The target was a LuxR family transcriptional regulator from Cytophagales. Its site consisted mostly of helices and loops, with a central stretch running from a helix through a loop into a strand. The binder was an antibody Fv, and residues are numbered sequentially along each chain shown. All structures were predicted, and the binding outcomes were computed from their interfaces rather than measured.

Target sequence: MTDTPKIRILLVDDHVLFNDGLVLQLSYEGSPVEVVGQVFRADDVLHTVQRLSPQVVLMDINLPQQTGIECAQMLLHHFPALHIVMLTMYNYRKFIDECRALGVSGYMLKHERIETIVETIQRVWAGERVFPDEPSGHQHETNWFVREFGLTPTEIKIIGLIRQGLSSQQIAGQLFVSFETVRSHRKNIYRKLNIDHVAKLLDFANEHGI

Starting design: VH: QVQLQESGPGLVKPSETLSLTCTVSGFLSPGNKYHWVRQAPGKGLEWLGVILYSGITNYNTPFTSRLTISVDTSKNQFSLKLSSVTAADTAVYYCARLDRSQVFHWGQGTLVTVSS VL: EIVLTQSPDFQSVTPKEKVTITCRASQSIGRALHWYQQKPDQSPKLLIKHASTLLSGIPSRFSGSGSGTDFTLTINSLEAEDAATYYCQQLLITPLTFGQGTKLEIK

Co-folded model of the target and the binder:
Amino acid sequence: MTDTPKIRILLVDDHVLFNDGLVLQLSYEGSPVEVVGQVFRADDVLHTVQRLSPQVVLMDINLPQQTGIECAQMLLHHFPALHIVMLTMYNYRKFIDECRALGVSGYMLKHERIETIVETIQRVWAGERVFPDEPSGHQHETNWFVREFGLTPTEIKIIGLIRQGLSSQQIAGQLFVSFETVRSHRKNIYRKLNIDHVAKLLDFANEHGI
Amino acid sequence: QVQLQESGPGLVKPSETLSLTCTVSGFLSPGNKYHWVRQAPGKGLEWLGVILYSGITNYNTPFTSRLTISVDTSKNQFSLKLSSVTAADTAVYYCARLDRSQVFHWGQGTLVTVSS
Amino acid sequence: EIVLTQSPDFQSVTPKEKVTITCRASQSIGRALHWYQQKPDQSPKLLIKHASTLLSGIPSRFSGSGSGTDFTLTINSLEAEDAATYYCQQLLITPLTFGQGTKLEIK
């Protein structure tokens, strides 16, 4: 029987009381995580990660002179095996989307319970991505597709059915609409996504988790 | 199971550009990191560089002036170009994917010979 | 750049003996070290990640230990199929680097 080593984490947040408080909350007997260091300034992050070799960094977005997103990009440039989890007050769709596209492993709000923070760290270390707007088991349905590309819910559903290999006639059957209605929807999808054939549509769906 | 496959010319003339493509059987994703590693005949492994899904690159120092790594998320491919090659660049070239569990998944490798 | 130095460079070993291969890093890398086995004309095969975690499907005779700068790969009862070249690799910081390799042969 081998002991499982604790997950080594670095806290990056310029708010001293929050940073210190989180160390105390994470340092309970039997905790699966270990805080190996604290950083309060963005310009100390790189050399501290190199010195302490953390497995997961909890990073606040609001840091003096350099955002936590910029810090995350710098860290991913230098430490390709590092996991970064944003822990922040900001529930901005734009920030969440930027972090996801950058390759950050998770995004959490600071008011989360300590149990949820610990669970997120464990899931991220196991290889999961943990973001607040990723519904469990339904990656092909997100409200930001509507906002970003002007896709209707019906159009998103059709993209998913095309990814499953269904023909326009089969899609029409499943949606209880005419074949011509499906063709019209496909034309609108191609126009809204500025693409010209189905191979690019499938690449889009795969890239965005549809 | 995600698989990686290198493709490209096996013979390149000196001073020309070595160009390889790695095709991933699944899809590229933001949680993975995409690497090139080479091994000269009878020698050890040499890391060339990495590209992230976002396009951020990092190259090993001796190659910074000659190496370009690129990613095409629509084709699930990432590529290597090494300019101004010499016989010293003869090697087996591997592409590799570092997954979110920090496991490297290696391609089968392709031998590139630099010769007149 | 973090230099990894393996020892020995070469070892000829009798079956069923214990084999120890070391890897020394020029600066601390915590536990960010992988061990690979490579047979002729094959790609590297990951045996151990994070210094000591044995991958699924790898025989239990393989084990790894260490942290910081000094790491060890152990084969507790060598089998003929274990003849190969072994590499350590650090994953802490770019440029990622490998040890020079340790070649094991069967007597």

## Mutant 1: light position 29

Replacing I with L at light position 29 greatly reduced predicted binding. Light I29 had only grazed target S53, and the mutant could not be placed on the target with confidence. So marginal a contact did not explain the loss, although the altered branching may have disturbed the shape of CDR-L1. The starting design was retained.

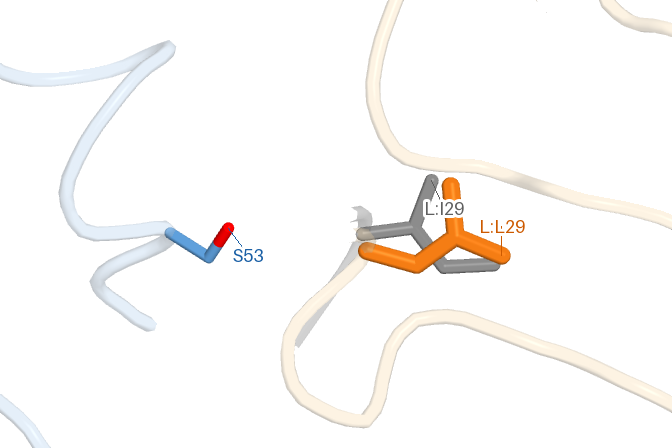
Light I to L at position 29 near target S53, overlaid on the earlier pose, with the old side chain gray, the new one orange and target residues blue. In every panel, a dashed line is a polar contact in that particular model; only those that persist from model to model count as bonds in the text.

## Mutant 2: light position 93

I to E at light position 93 was predicted to be strongly deleterious and was dropped. Light I93 had rested against target Q50 and F79, whereas the glutamate version had no reliable pose. A carboxylate is costly to strip of water and probably made a poor partner for the ring of F79.

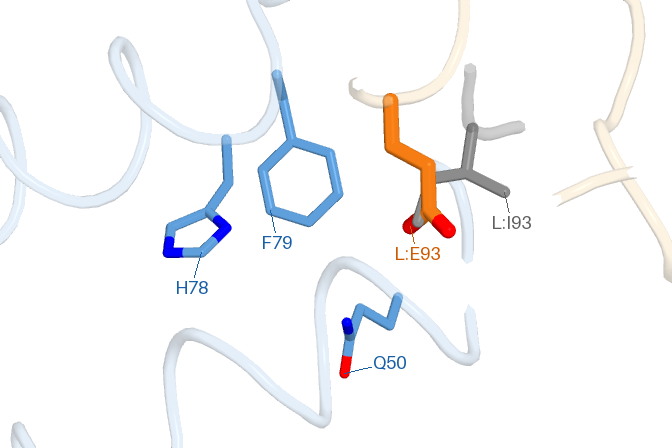
Light I to E at position 93, with target Q50, H78 and F79.

## Mutant 3: heavy position 33

With K to R at heavy position 33, the modelled interaction got much stronger. Heavy K33 had lain against target P80 and hydrogen-bonded to its backbone. Arginine kept both contacts and also bonded to the backbone of target G103, while the pose shifted and heavy V50 met P80. The broad guanidinium group, with several donors, probably bridged carbonyls that lysine's single amine could not span. This became the best design so far.

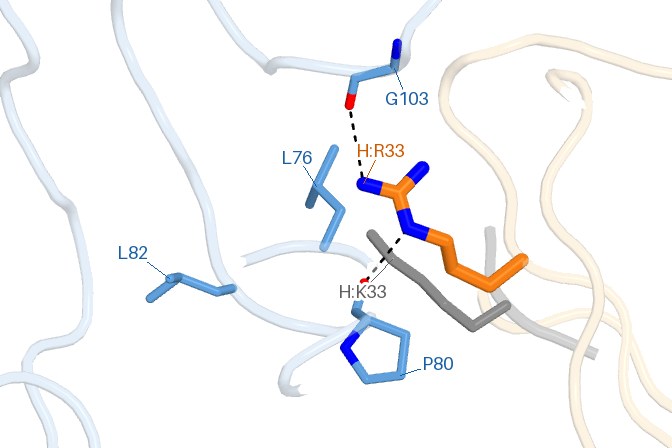
Heavy K to R at position 33, with target L76, P80, L82 and G103.

## Mutant 4: heavy position 102

Predicted binding was essentially unchanged by Q to N at heavy position 102. Both amides hydrogen-bonded to the backbone of target A81, but the shorter asparagine leaned on A81 instead of target W125. Light L91 also gained contact with A81, and heavy V50 lost target P80. These exchanges may have balanced out, and glutamine stayed.

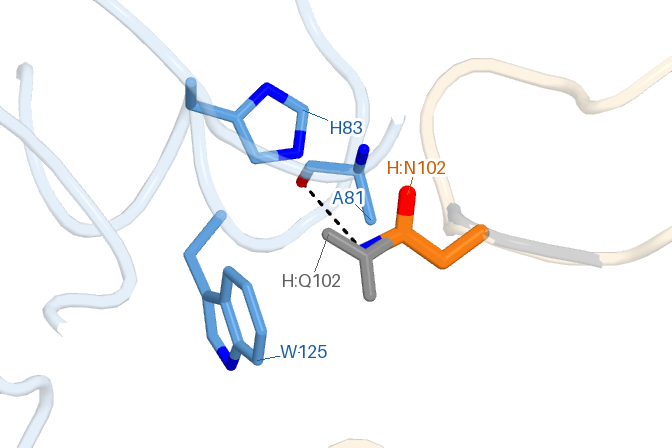
Heavy Q to N at position 102, with target A81, H83 and W125 and the old binder overlaid on the new pose.

## Mutant 5: heavy position 31

G to W at heavy position 31 weakened the modelled interaction. Glycine had scarcely reached target R129, while tryptophan pressed against target R129 and W144. The pose moved, bringing heavy V2 to target E207 and heavy F27 to target F149 and L193. The added contacts did not account for the decline; possibly CDR-H1 depended on glycine's small size or backbone freedom. Glycine was kept.

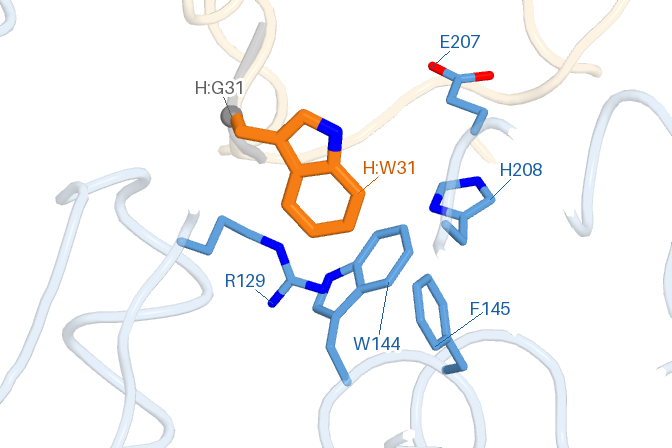
Heavy G to W at position 31, with target R129, W144 and E207 and the old binder overlaid on the new pose.

## Mutant 6: heavy position 100

The replacement R to K at heavy position 100 was predicted to be neutral and was not adopted. Lysine preserved the main-chain hydrogen bond to target H83 and the packing against target G127 and R129. It lost arginine's bonds to the backbone of target G127 and Q139, which suggested that those bonds contributed little on balance.

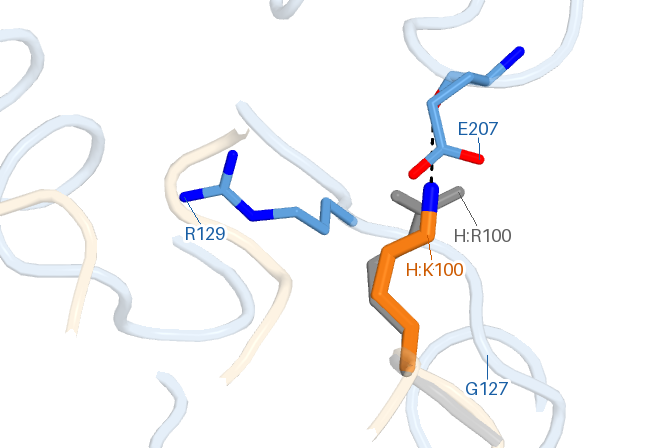
Heavy R to K at position 100, with target G127, R129 and E207 and the old binder overlaid on the new pose.

## Mutant 7: heavy position 31

Predicted binding fell sharply with G to R at heavy position 31. Glycine had just brushed target R129, and with arginine no dependable pose emerged. Repulsion between the two arginines was plausible, but uncharged tryptophan had also done harm, so charge at most added to a problem of bulk or backbone geometry. The replacement was discarded.

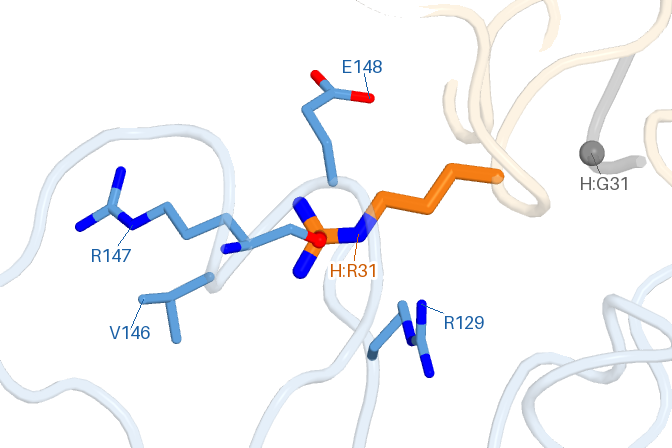
Heavy G to R at position 31, with target R129, V146, R147 and E148.

## Mutant 8: heavy position 56

The modelled interaction got weaker with I to P at heavy position 56, so isoleucine remained. It had sat against target Q73 and H77, which proline hardly reached, and heavy V50 also lost its contact with target P80. The likely cost was packing given up with no new interaction in return.

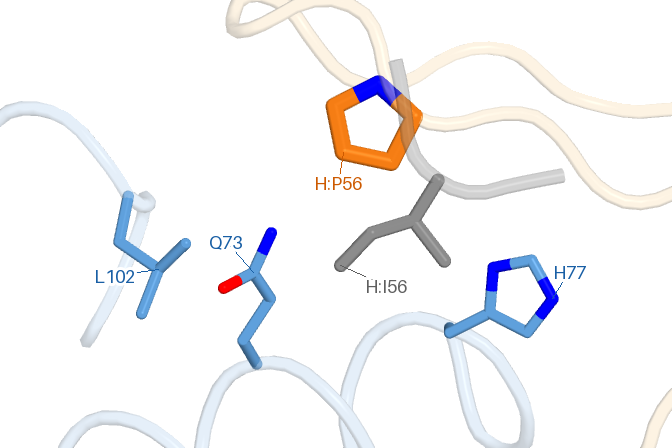
Heavy I to P at position 56, with target Q73, H77 and L102.

## Mutant 9: heavy position 56

I to D at heavy position 56 improved predicted binding. Isoleucine's packing against target Q73 and H77 gave way to a hydrogen bond from aspartate to H77. The pose shifted, and heavy F27 gained contact with target F204. A carboxylate readily accepts a hydrogen bond from a histidine ring, so aspartate, unlike proline, probably repaid the lost packing. Heavy D56 joined R33 in the best design so far.

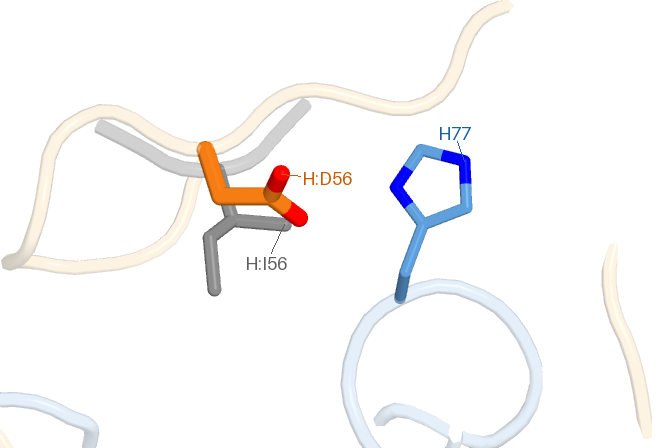
Heavy I to D at position 56, with target H77 and the old binder overlaid on the new pose.

## Mutant 10: heavy position 100

In the design carrying heavy D56, R to K at heavy position 100 left predicted binding about the same. The main chain still bonded to target H83, and lysine still lay along target G127 and R129. Only the hydrogen bond to the G127 backbone disappeared, and again it seemed dispensable. Lysine was not carried forward.

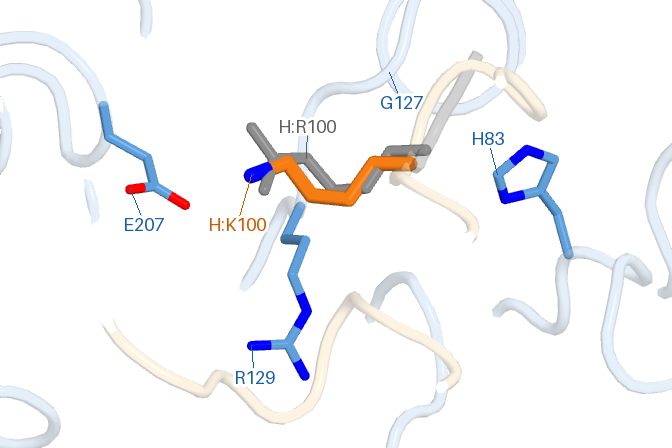
Heavy R to K at position 100, with target H83, G127, R129 and E207.

## Mutant 11: heavy position 27

F to H at heavy position 27 made no appreciable difference to the modelled interaction. Phenylalanine had nestled among target L193, I195, K200, D203 and F204, whereas histidine found no consistent partner. The contacts did not explain this tolerance, though the partners of heavy F27 had varied between poses, hinting at a loosely held patch. Phenylalanine stayed.

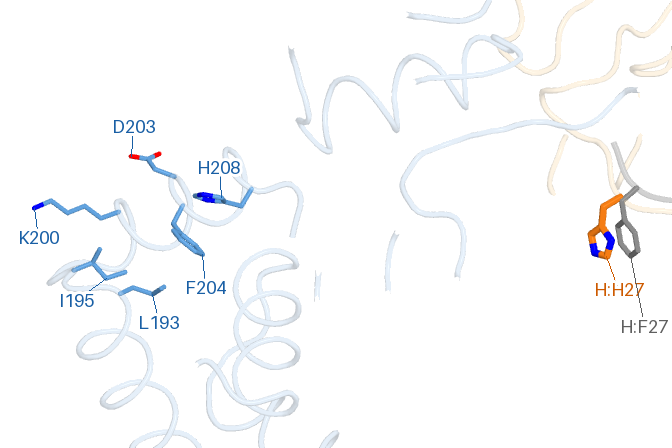
Heavy F to H at position 27, with target L193, I195, K200, D203 and F204.

## Mutant 12: light position 93

For I to M at light position 93, the prediction was neutral, and isoleucine was retained. Methionine covered the same target residues, Q50 and F79. Taken with the glutamate mutant, this suggested that nonpolar character mattered more here than exact shape.

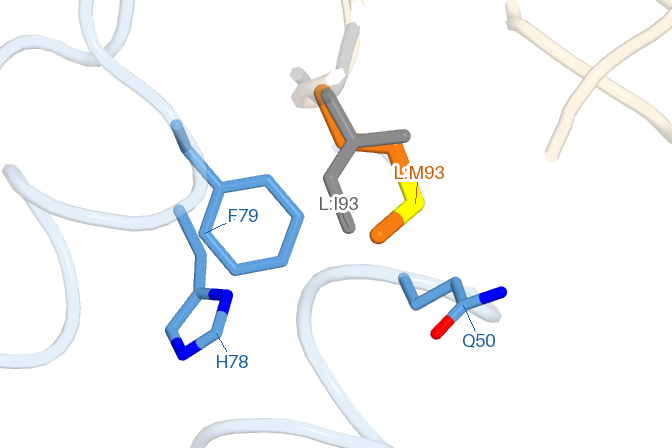
Light I to M at position 93, with target Q50, H78 and F79.

## Mutant 13: heavy position 31

G to Y at heavy position 31 was predicted to be deleterious. Where glycine had only skimmed target R129, tyrosine hydrogen-bonded to it and made contact with target R100, G103 and R129. However, the binder's own heavy R100 now lay near the like charge of target R129. That may have contributed, but the declines with all three large residues pointed more broadly to a need for smallness or flexibility. Glycine remained.

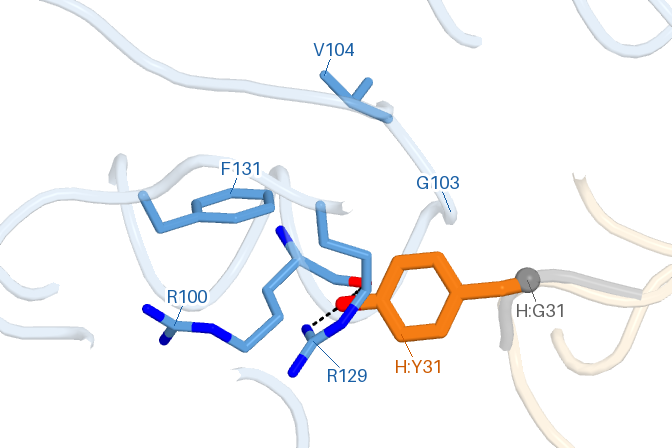
Heavy G to Y at position 31, with target R100, G103, V104, R129 and F131.

## Mutant 14: light position 31

Predicted binding held steady after R to Q at light position 31. Arginine had made only glancing contact with target P5, K6 and Q55, and glutamine made none that persisted. This position apparently lay at the rim, where its charge counted for little. The replacement was not kept.

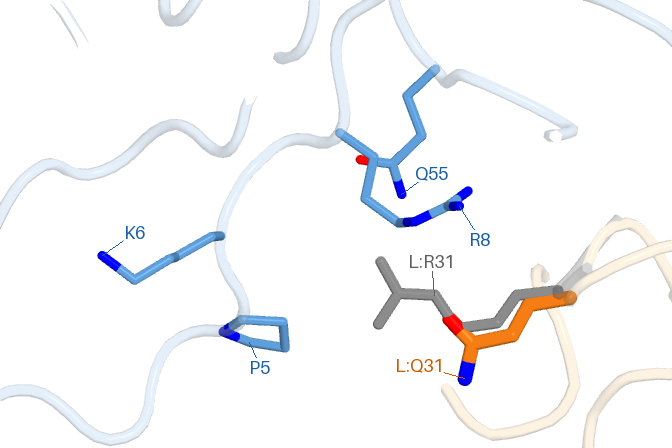
Light R to Q at position 31, with target P5, K6, R8 and Q55.

## Mutant 15: heavy position 100

The replacement R to P at heavy position 100 was predicted to be beneficial. Proline kept the main-chain hydrogen bond to target H83 and the packing against target G127, but gave up the bond to G127 and the contact with target R129. Its ring may have steadied CDR-H3, and it removed a positive charge beside R129; lysine would have done neither. The mutant became the best design so far.

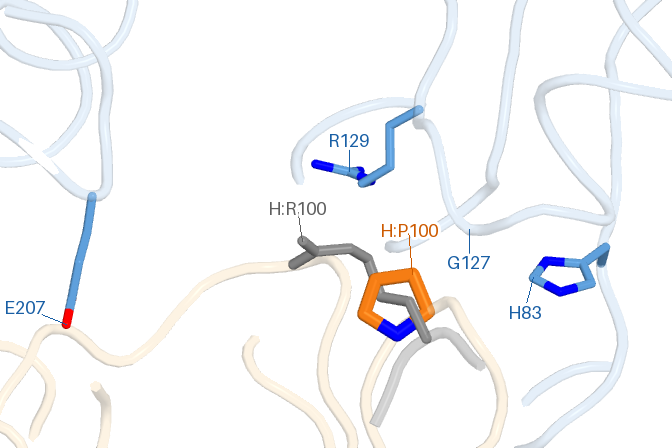
Heavy R to P at position 100, with target H83, G127, R129 and E207.

## Mutant 16: heavy position 30

With P to W at heavy position 30, predicted binding was reduced. Tryptophan maintained proline's contact with target A101 and extended to target R129, but light L91 lost touch with target A81. The larger, less constrained residue may have unsettled CDR-H1 and the wider fit. Proline was retained.

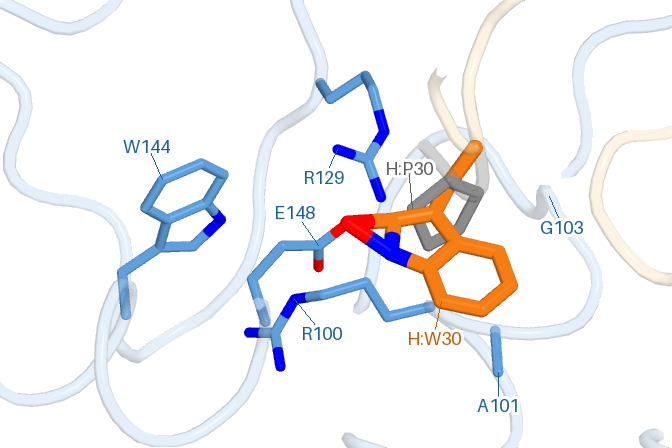
Heavy P to W at position 30, with target R100, A101, G103 and R129.

## What the predictions favored

The best design overall was mutant 15, whose predicted binding was far stronger than that of the starting design. It carried three heavy-chain replacements: K to R at position 33, I to D at position 56 and R to P at position 100.

Final design: VH: QVQLQESGPGLVKPSETLSLTCTVSGFLSPGNRYHWVRQAPGKGLEWLGVILYSGDTNYNTPFTSRLTISVDTSKNQFSLKLSSVTAADTAVYYCARLDPSQVFHWGQGTLVTVSS VL: EIVLTQSPDFQSVTPKEKVTITCRASQSIGRALHWYQQKPDQSPKLLIKHASTLLSGIPSRFSGSGSGTDFTLTINSLEAEDAATYYCQQLLITPLTFGQGTKLEIK

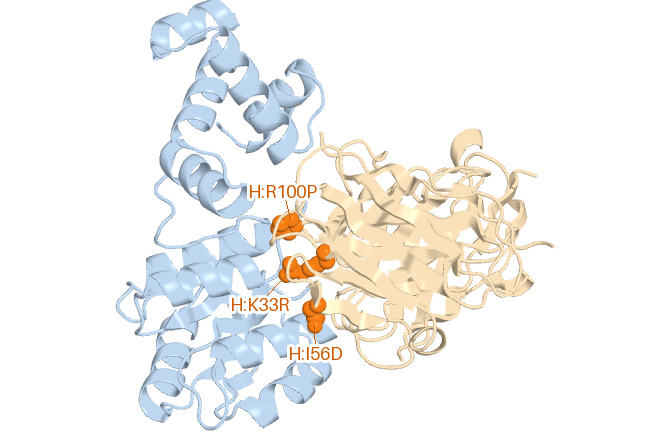
The whole final complex, with the target pale blue, the binder pale orange and the side chains that differ from the start as orange spheres.

The modelled interface centred on target L76 to H83, much of it recognized through the backbone. The predictions favored arginine at heavy 33 to bridge target P80 and G103, and aspartate at heavy 56 to bond with target H77 alongside heavy T57 and N58. At heavy 100 they preferred proline to either positive residue, with the main-chain bond to target H83 intact. At heavy 102, either amide served to reach the backbone of target A81.

They also favored a nonpolar residue, isoleucine or methionine, at light 93 against target Q50 and F79. Further contacts came from heavy L52 on target L76, heavy L98 on target A81, light H50 on target W125 and light T94 on target H78 and P80, although these positions were never varied. Heavy 27 and light 31 each tolerated the replacement tried.

The choices to avoid, as predicted, were large residues in place of heavy G31, tryptophan in place of heavy P30, proline at heavy 56, glutamate at light 93 and even the conservative leucine in place of light I29. Overall, the models favored well-placed hydrogen bonds and preserved nonpolar packing at the centre of the site over extra bulk directed toward target R129.